# Nanobody mutations at a NUDIX hydrolase surface

Target, a NUDIX hydrolase from the Terrabacteria group (possibly one domain of it): MFEGRVVSLRVDEVILTPGGRRARREVVEHPGAVGVVPVTAEGEVVLVRQYRYSVGEPLLEIPAGTIEPGEDPDDTVSRELAEETGYVAGETRRLASLYSSPGFCNEVIHIYLALVDPRPAELPAPDADEHLEVVMMPLDDAVALARSGGFKDAKSTVGILLAAPLLG

Starting nanobody (VHH): QVQLVESGGGLVQPGGSLRLSCAASRSIAGSLNAGWYRQAPGKERESVASHSILGRKDYADSVKGRFTISRDNAKNTVYLQMNSLKPEDTAVYYCTTREARGGKESWGQGTQVTVSS

Modelled complex:
């Protein structure tokens, strides 16, 4: 059993049916997350490039973050978008709520589309322990990248592909 | 390019109603925002109403409760229903759209609304 800052590992002994065999099940517990497909008034998607330690490389992704204790996912969207990109979420719509890896993890990722307001002239500095690059691309380019397997994470691929039909 | 043509303006008495139409030359279903601005003589152009692609409607405080924006995507038309008109609503009204794909902003030529007894 392990308890970390973000995840916990639980090991259960279960009784299988039929037959009654005992088995061990390893479960990674996660409080849940949001992912945001932010679209500007100019028709660009706001992405972030960040190093992902668990896979050992920088990835281009939609903004995302863990839901804080007691926080509504709608509030997480606004907070994470501002923290990672400096953009303010305007109108939002939930696109999907998906298990990220249900074979061993109970994380649910809530994926949103956000129509963002114009970026403020003075933006908050990013958190010191988040090294993000903001990357803008036209919506059609993001869709083409998602369709070609150019995003390496599921939430970015799913989010962009679900958002595109809603945007014409 | 989307071309926009406004119509429905004219002279109306205070308390009256007008319905403005903005006909688009092609589909507006993919427009991130469709809206109305107005400009009175000697004043700056101001936003009146907007309608997002997701359905949110926003209004200037001066018209809230009196004006209603709507879209008819089948007719490629944006409407502004103006009720309880006041002399201070007198202005040239402009329609605008911005495409999600391509990011282009388009403006109409404007239609005159005059509220006078």
């Amino acid at each position: 059993m392990f308890e970390g800052r973000v995840v916990s590992l639980r090991v259960d002994e279960v009784i299988l049916t039929p037959g009654g065999r005992r088995a061990r099940r390893e479960v990674v517990e996660h409080p849940g997350a949001v992912g945001v497909v932010p679209v500007t008034a100019e028709g660009e998607v706001v992405l972030v490039r960040q190093y992902r330690y668990s896979v050992g490389e920088p990835l281009l992704e939609i903004p995302a973050g863990t839901i804080e204790p007691g926080e509504d996912p709608d509030d997480t969207v606004s907070r994470e978008l501002a923290e990672e990109t400096g953009y303010v979420a305007g109108e939002t719509r939930r696109l999907a709520s998906l298990y990220s890896s249900p074979g061993f993890c109970n994380e649910v990722i809530h994926i949103y589309l956000a129509l963002v307001d114009p970026r403020p002239a003075e933006l908050p500095a990013p958190d010191a322990d988040e090294h993000l690059e903001v990357v803008m691309m036209p919506l059609d380019d993001a869709v083409a990248l998602a369709r070609s397997g150019g995003f390496k994470d599921a939430k970015s691929t799913v989010g962009i592909l679900l958002a595109a039909p809603l945007l014409g | 390019q989307v071309q926009l043509v406004e119509s429905g303006g004219g002279l109306v008495q205070p308390g009256g109603s007008l319905r403005l139409s903005c006909a688009a030359s092609r589909s507006i279903a993919g427009s991130l925002n469709a809206g109305w601005y107005r400009q009175a003589p000697g004043k700056e152009r101001e936003s009146v109403a907007s309608h997002s692609i997701l359905g949110r409607k926003d209004y200037a405080d001066s018209v809230k409760g009196r004006f209603t924006i709507s879209r008819d995507n089948a007719k490629n038309t944006v409407y502004l229903q103006m009720n309880s008109l006041k002399p201070e609503d007198t202005a040239v009204y402009y329609c605008t759209t911005r495409e999600a794909r391509g990011g282009k902003e388009s403006w109409g030529q404007g239609t005159q609304v005059t509220v006078s007894s």

The site centred on the target's strand residues E91, R93, L113 and L115. It also took in the V39 to G43 segment, the helical residues L139 and D140, and the C-terminal stretch from A164 to G168. Numbering is sequential along each chain rather than by an antibody scheme.

All structures and effects on binding were computed by a model, not measured. In each round a script mutated the parent sequence, meaning the best design up to that point.

## CDR2 beside E91 and L167

Round 1 introduced S52N, which ranked far lower than the starting design. Binder S52 had formed a hydrogen bond with target E91, and with asparagine there the model could not place the nanobody reliably. Asparagine can also donate a hydrogen bond, but its larger amide may have fitted poorly where a short hydroxyl reached the glutamate.

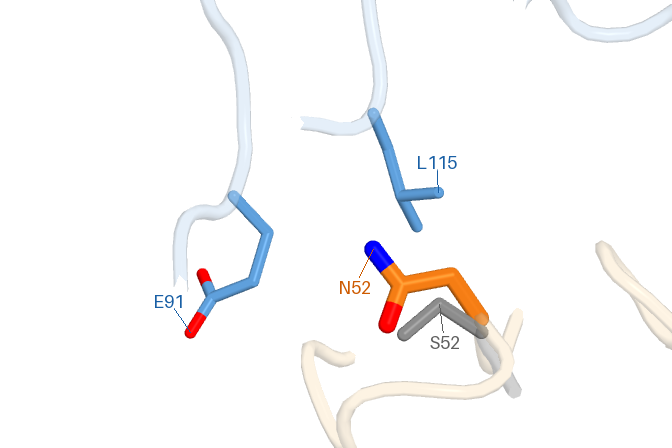
S52N is shown with the old side chain in gray, the new one in orange, and target E91 and L115 in blue. These views use one predicted model apiece and draw its polar contacts as dashes; the text follows the consensus of the predictions, so the two can differ.

In round 2, I53T was predicted to be very harmful. Binder I53 had rested against target L167, whereas the threonine variant had no dependable binding geometry. Threonine keeps the branched shape but brings a hydroxyl, which was probably a poor partner for a leucine side chain.

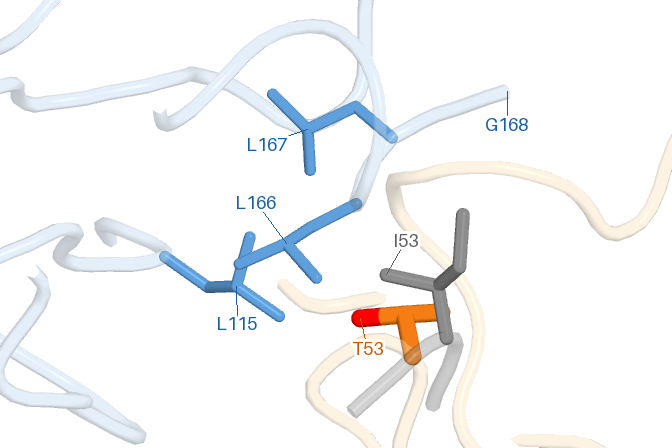
I53T is shown with target L115, L166, L167 and G168.

Round 3 tested I53W, and the variant was much less likely to bind, by the model. No well-defined arrangement replaced the contact between isoleucine and target L167. Tryptophan is largely hydrophobic, so the likely difficulty was the size and rigidity of its ring system.

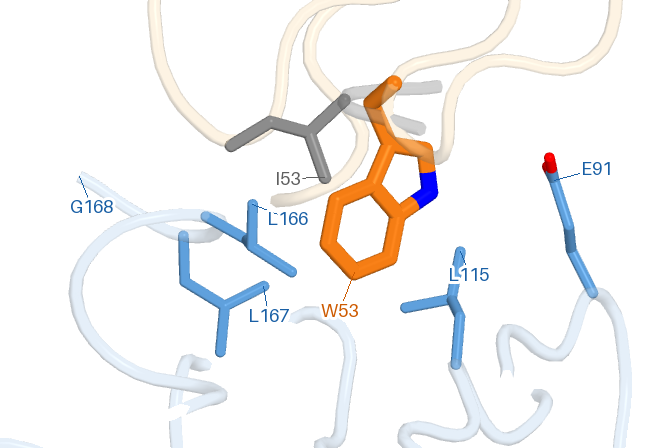
I53W appears with target E91, L115 and L166 to G168.

## Contacts with the C-terminus, A41 and E91

Round 4 combined G30F/R98K, which ranked far below the parent sequence. Binder G30 had only grazed target L167 and G168, while R98 in CDR3 had leaned on target A41 and hydrogen-bonded to its backbone. The variant's placement was uncertain. The added ring, the loss of arginine's guanidinium group, or both could have been responsible.

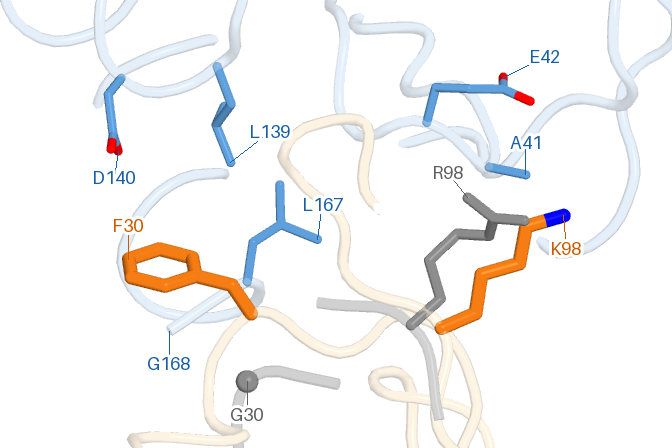
G30F/R98K is shown with target residues including A41, E42, L167 and G168.

R56Q, in round 5, was expected to hurt binding badly. Binder R56 had lain against target E91 and made a backbone hydrogen bond with it, and the variant gave no trustworthy complex. Glutamine has the same backbone, which suggested that the arginine side chain mattered, perhaps through its positive charge near the glutamate.

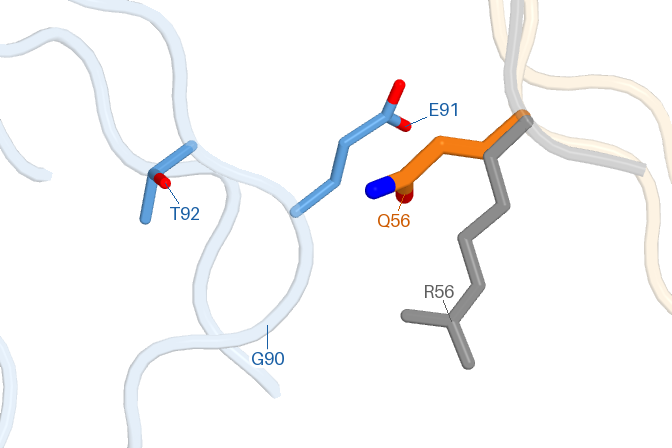
R56Q is overlaid on the parent's pose, with target G90, E91 and T92.

## CDR3 beside E42

Round 6 made G102T, which ranked higher and became the parent sequence. Binder G102 had had no consistent contact with the target, and threonine only brushed target E42. Next door, binder R101 stopped packing against target D140 but kept its salt bridge to it. These small changes did not explain the gain.

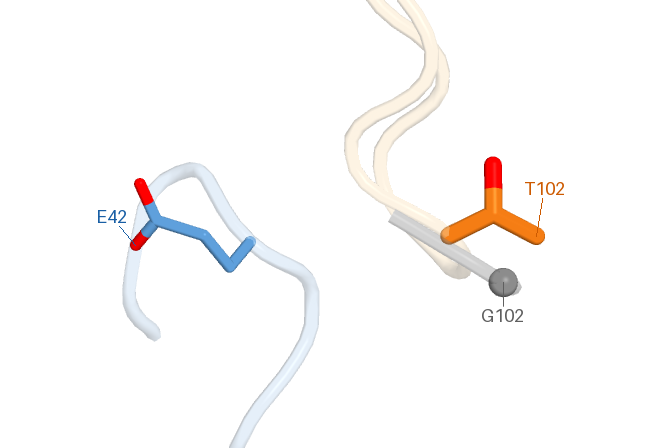
G102T is shown beside target E42.

## CDR2 on the strands and CDR3 on the helices

Round 7 tried G55R, and the model judged binding much less likely. Binder G55 had made only glancing contact with target E91, and the arginine variant could not be docked with confidence. Glycine allows backbone angles that other residues resist, so it may have been needed to shape the CDR2 turn.

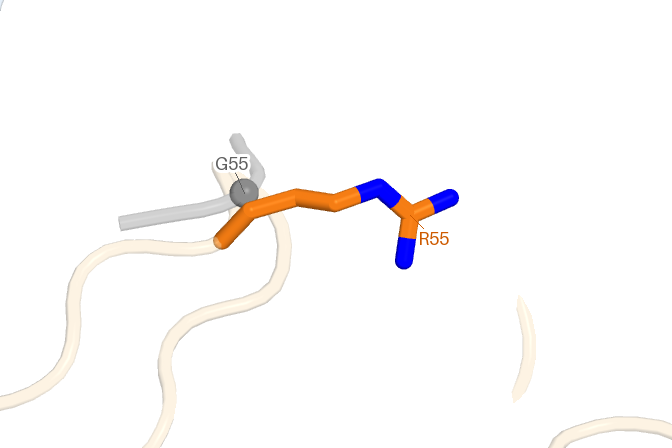
G55R is shown with no target residue near enough to be drawn.

In round 8, L54Y/R101K was predicted to be very harmful. Binder L54 had nestled among target E91, R93, L113 and L115. Binder R101 had touched target L139, formed a salt bridge with D140 and hydrogen-bonded to the backbone of A164 and G168. The variant had no reliable placement. Lysine keeps the charge but lacks arginine's broad hydrogen-bonding group, and tyrosine is bulkier than leucine, but this round could not separate their effects.

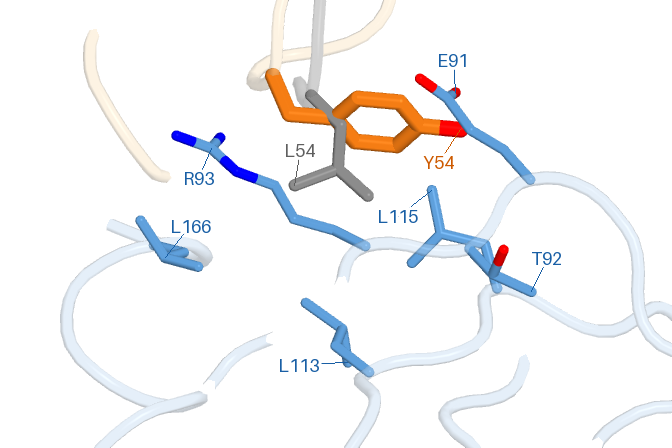
L54Y is overlaid on the parent's pose, with target residues including E91, R93, L113 and L115.

I53F, in round 9, ranked far lower than the parent sequence. Isoleucine had again been packed against target L167, and the model found no convincing complex with phenylalanine. Together with the tryptophan and threonine results, this suggested a position suited to a compact, nonpolar side chain.

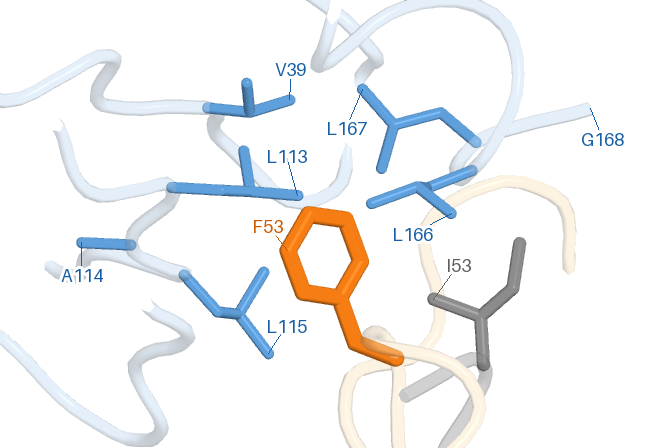
I53F is shown with target residues including V39, L113, L115 and L167.

## The A41 loop and the neighbouring strands

Round 10 made T102V, which was expected to hurt considerably. The threonine's light touch on target E42 disappeared, and binder L32 traded its contact with target L115 for one with V39. Binder R98 gained a hydrogen bond to the backbone of target A41, and binder R101 regained packing against target D140, so added contacts did not guarantee a better rank. Valine nearly matches threonine in shape, which pointed to the hydroxyl as the useful feature, although the contacts did not show why.

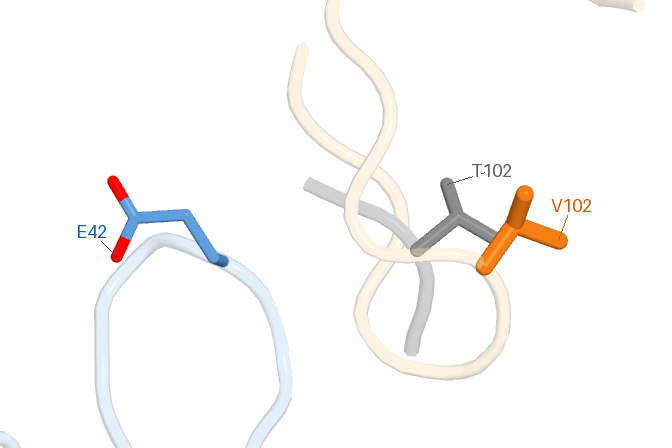
T102V is shown beside target E42.

Round 11 paired R56D/G103W, and the variant was far less likely to bind, by the model. Binder R56 had held target E91 through packing and a backbone hydrogen bond, while binder G103 had skimmed target A41, E42 and G43. The new complex was too uncertain to read. Aspartate may have repelled E91, and tryptophan may have crowded the loop, but neither mutation was tested alone.

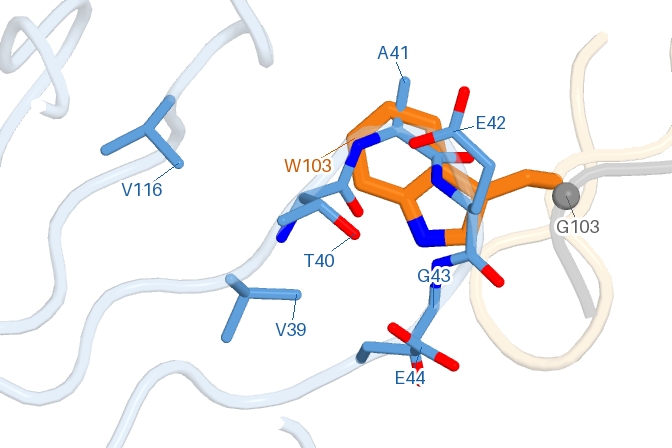
G103W is overlaid on the parent's pose, with target V39 to E44 and V116.

In round 12, L54H ranked far below the parent sequence. The leucine had fitted against target E91, R93, L113 and L115, and histidine left the nanobody without a settled position. Those leucines and the aliphatic stems of E91 and R93 offer a greasy surface, which a flat, polar imidazole probably matched poorly.

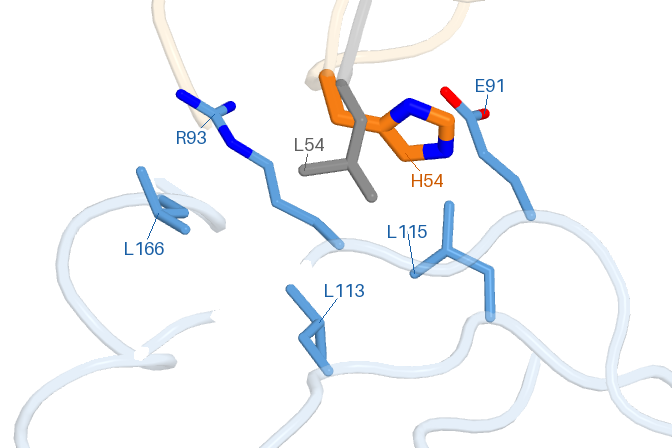
L54H is overlaid on the parent's pose, with target E91, R93, L113, L115 and L166.

Round 13 introduced L32Y in CDR1, which was predicted to be helpful and joined G102T in the parent sequence. Leucine had contacted target A41 and L115. Tyrosine kept both and extended to V39 and T40, while binder I53 picked up packing against target L115. The longer, flat side chain apparently covered more of the surface between the A41 loop and the strand carrying L115.

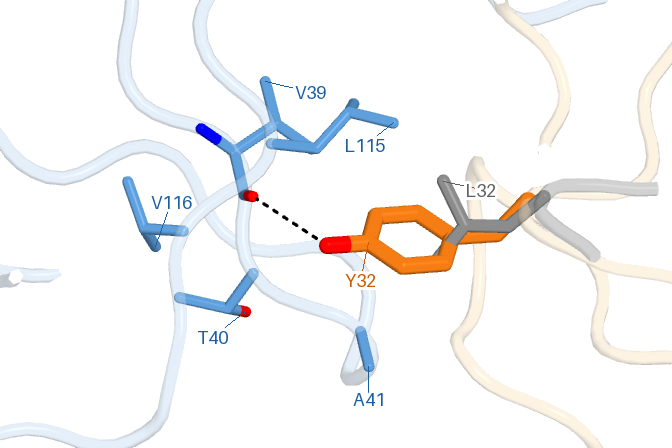
L32Y is shown with target V39, T40, A41, L115 and V116.

## CDR2 along E91 and R93

Round 14 repeated S52N on the new parent sequence, and it ranked lower. This time the complex could be interpreted. Asparagine lay against target L115 in place of serine's hydrogen bond to E91, and binder R56 also lost its backbone hydrogen bond to E91. The penalty was milder than in round 1, but the new packing seemingly could not make up for loosening CDR2 from the glutamate.

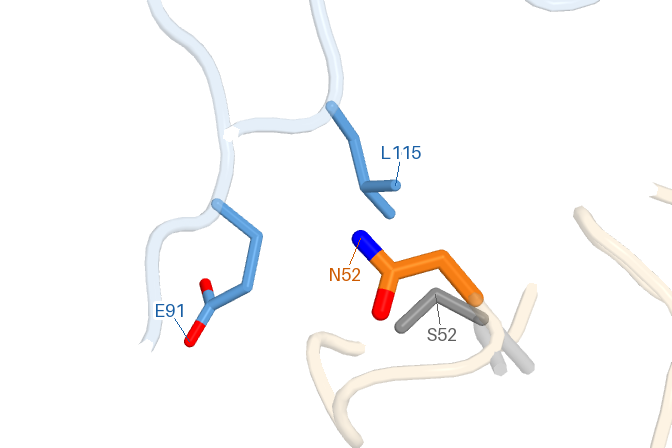
S52N appears with target E91 and L115.

Round 15 tested L54Y alone, and it was expected to hurt severely. In this parent, binder L54 had packed against target E91, T92, R93, L113 and L115 and made a backbone hydrogen bond to R93. With tyrosine the model reached no credible arrangement. The mutation was therefore damaging without R101K and, like histidine, suggested that a polar ring did not suit this patch.

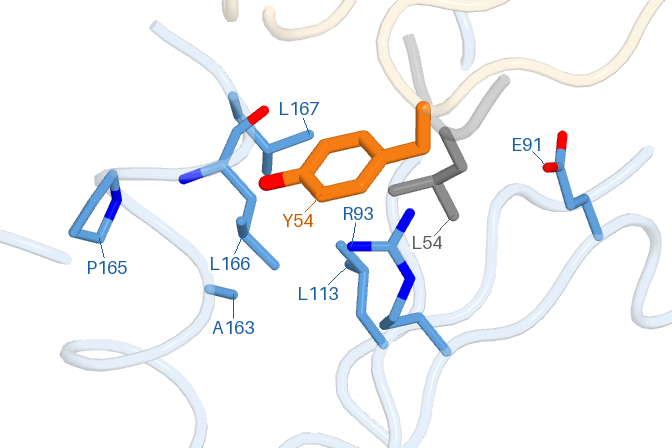
L54Y is overlaid on the parent's pose, with target residues including E91, R93, L113 and L166.

## Contacts with A41, D140 and E91

In round 16, Y32T/R101I ranked far lower. Binder Y32 had covered target V39, T40, A41 and L115. Binder R101 had packed against target L139 and D140, with a salt bridge to D140 and hydrogen bonds to the backbone of A164 and G168. The variant could not be positioned reliably. Threonine lacks tyrosine's reach and isoleucine lacks arginine's polar end, so either loss could have accounted for the result.

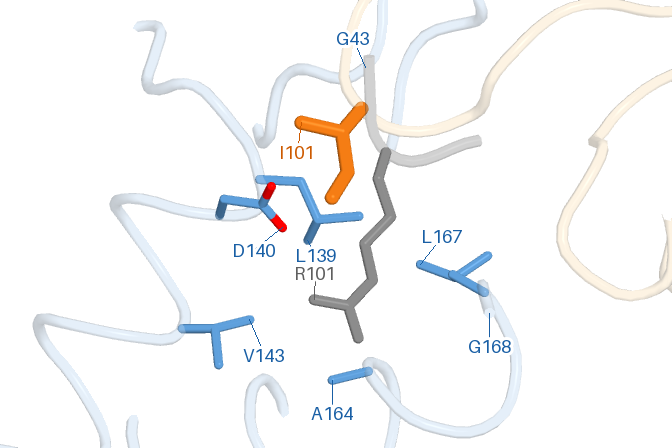
R101I is overlaid on the parent's pose, with target residues including L139, D140, A164 and G168.

R56Y, in round 17, was predicted to be very harmful. The arginine's packing and backbone hydrogen bond with target E91 gave way to an ill-defined complex. Neither a neutral amide nor a large ring had substituted for arginine, consistent with a need for a long, positively charged side chain beside the glutamate.

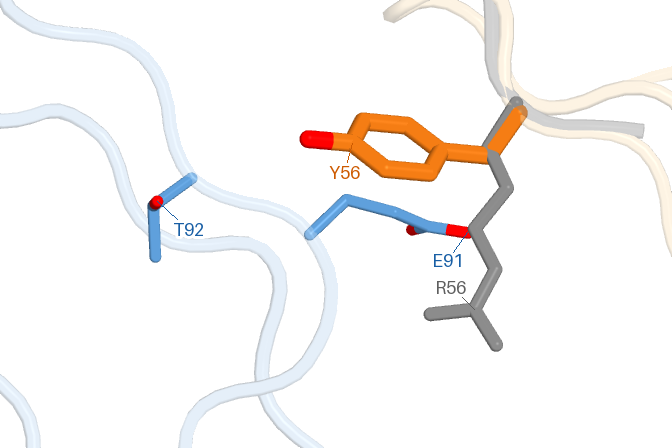
R56Y is shown with target E91 and T92.

## CDR1 and CDR2 at the C-terminus

Round 18 combined G30K/I53V, which ranked higher and was carried forward. Where glycine had scarcely met target L167 and G168, binder K30 lay along P165, L166, L167 and G168. It hydrogen-bonded to the backbone of P165, and its own backbone bonded to that of G168. Binder V53 kept isoleucine's contacts with target L115 and L167. Elsewhere, binder R101 switched a hydrogen bond from the backbone of target G168 to that of L167, and binder Y32 lost its packing against target V39.

Lysine plausibly suited this spot because the end of a helix exposes carbonyl oxygens to its amine, while its stem can rest on nonpolar neighbours. Neither mutation was tested alone, however, so the gain belonged to the pair.

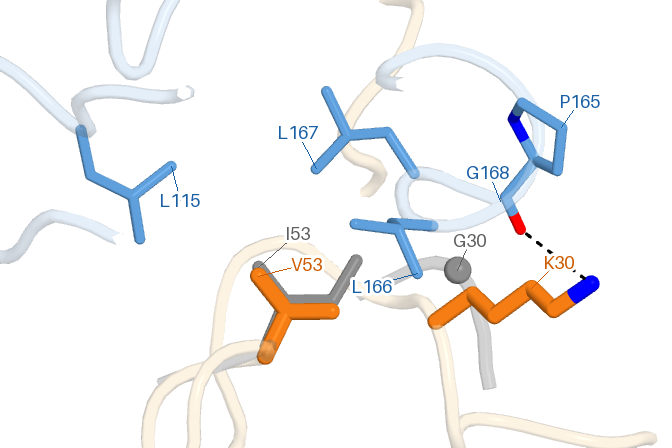
G30K/I53V is shown with target L115 and P165 to G168.

## The whole interface

The best design carried G30K/L32Y/I53V/G102T. It ranked far above the starting nanobody, and its interface was predicted with confidence.

Its sequence was: QVQLVESGGGLVQPGGSLRLSCAASRSIAKSYNAGWYRQAPGKERESVASHSVLGRKDYADSVKGRFTISRDNAKNTVYLQMNSLKPEDTAVYYCTTREARTGKESWGQGTQVTVSS

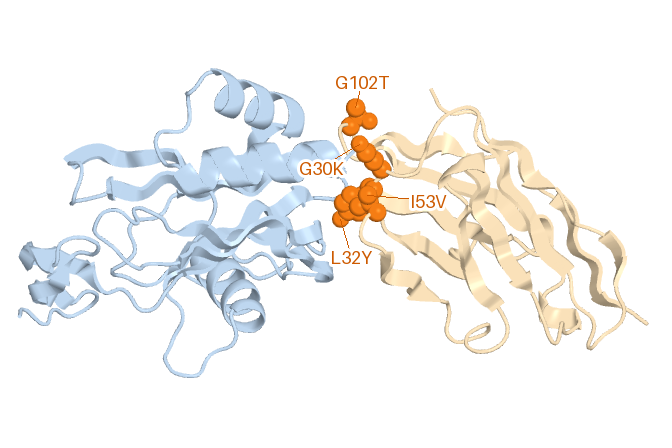
The final complex is shown with the target in pale blue, the binder in pale orange, and the side chains that differ from the start as orange spheres.

On the target's strands, the predictions favoured a nearly unchanged CDR2. That meant a small hydroxyl at binder position 52 for target E91, a compact aliphatic residue at 53 for L115 and L167, and leucine at 54 for the patch formed by E91, R93, L113 and L115. Glycine at 55 and arginine at 56 completed the hold on E91.

Around that core, the model preferred tyrosine at binder position 32 against target T40, A41 and L115, and threonine over glycine or valine at 102. The best design also placed binder K30 on the target's C-terminus, R98 on A41, and R101 between D140 and the C-terminal backbone, although these positions were only ever mutated alongside another.

The predictions argued against aromatic rings at binder positions 53, 54 and 56, polar replacements at 53 and 54, asparagine at 52, arginine at 55, and removing the positive charge at 56. Added bulk was accommodated in CDR1, whereas every enlargement tried at positions 52 to 55 was expected to hurt binding.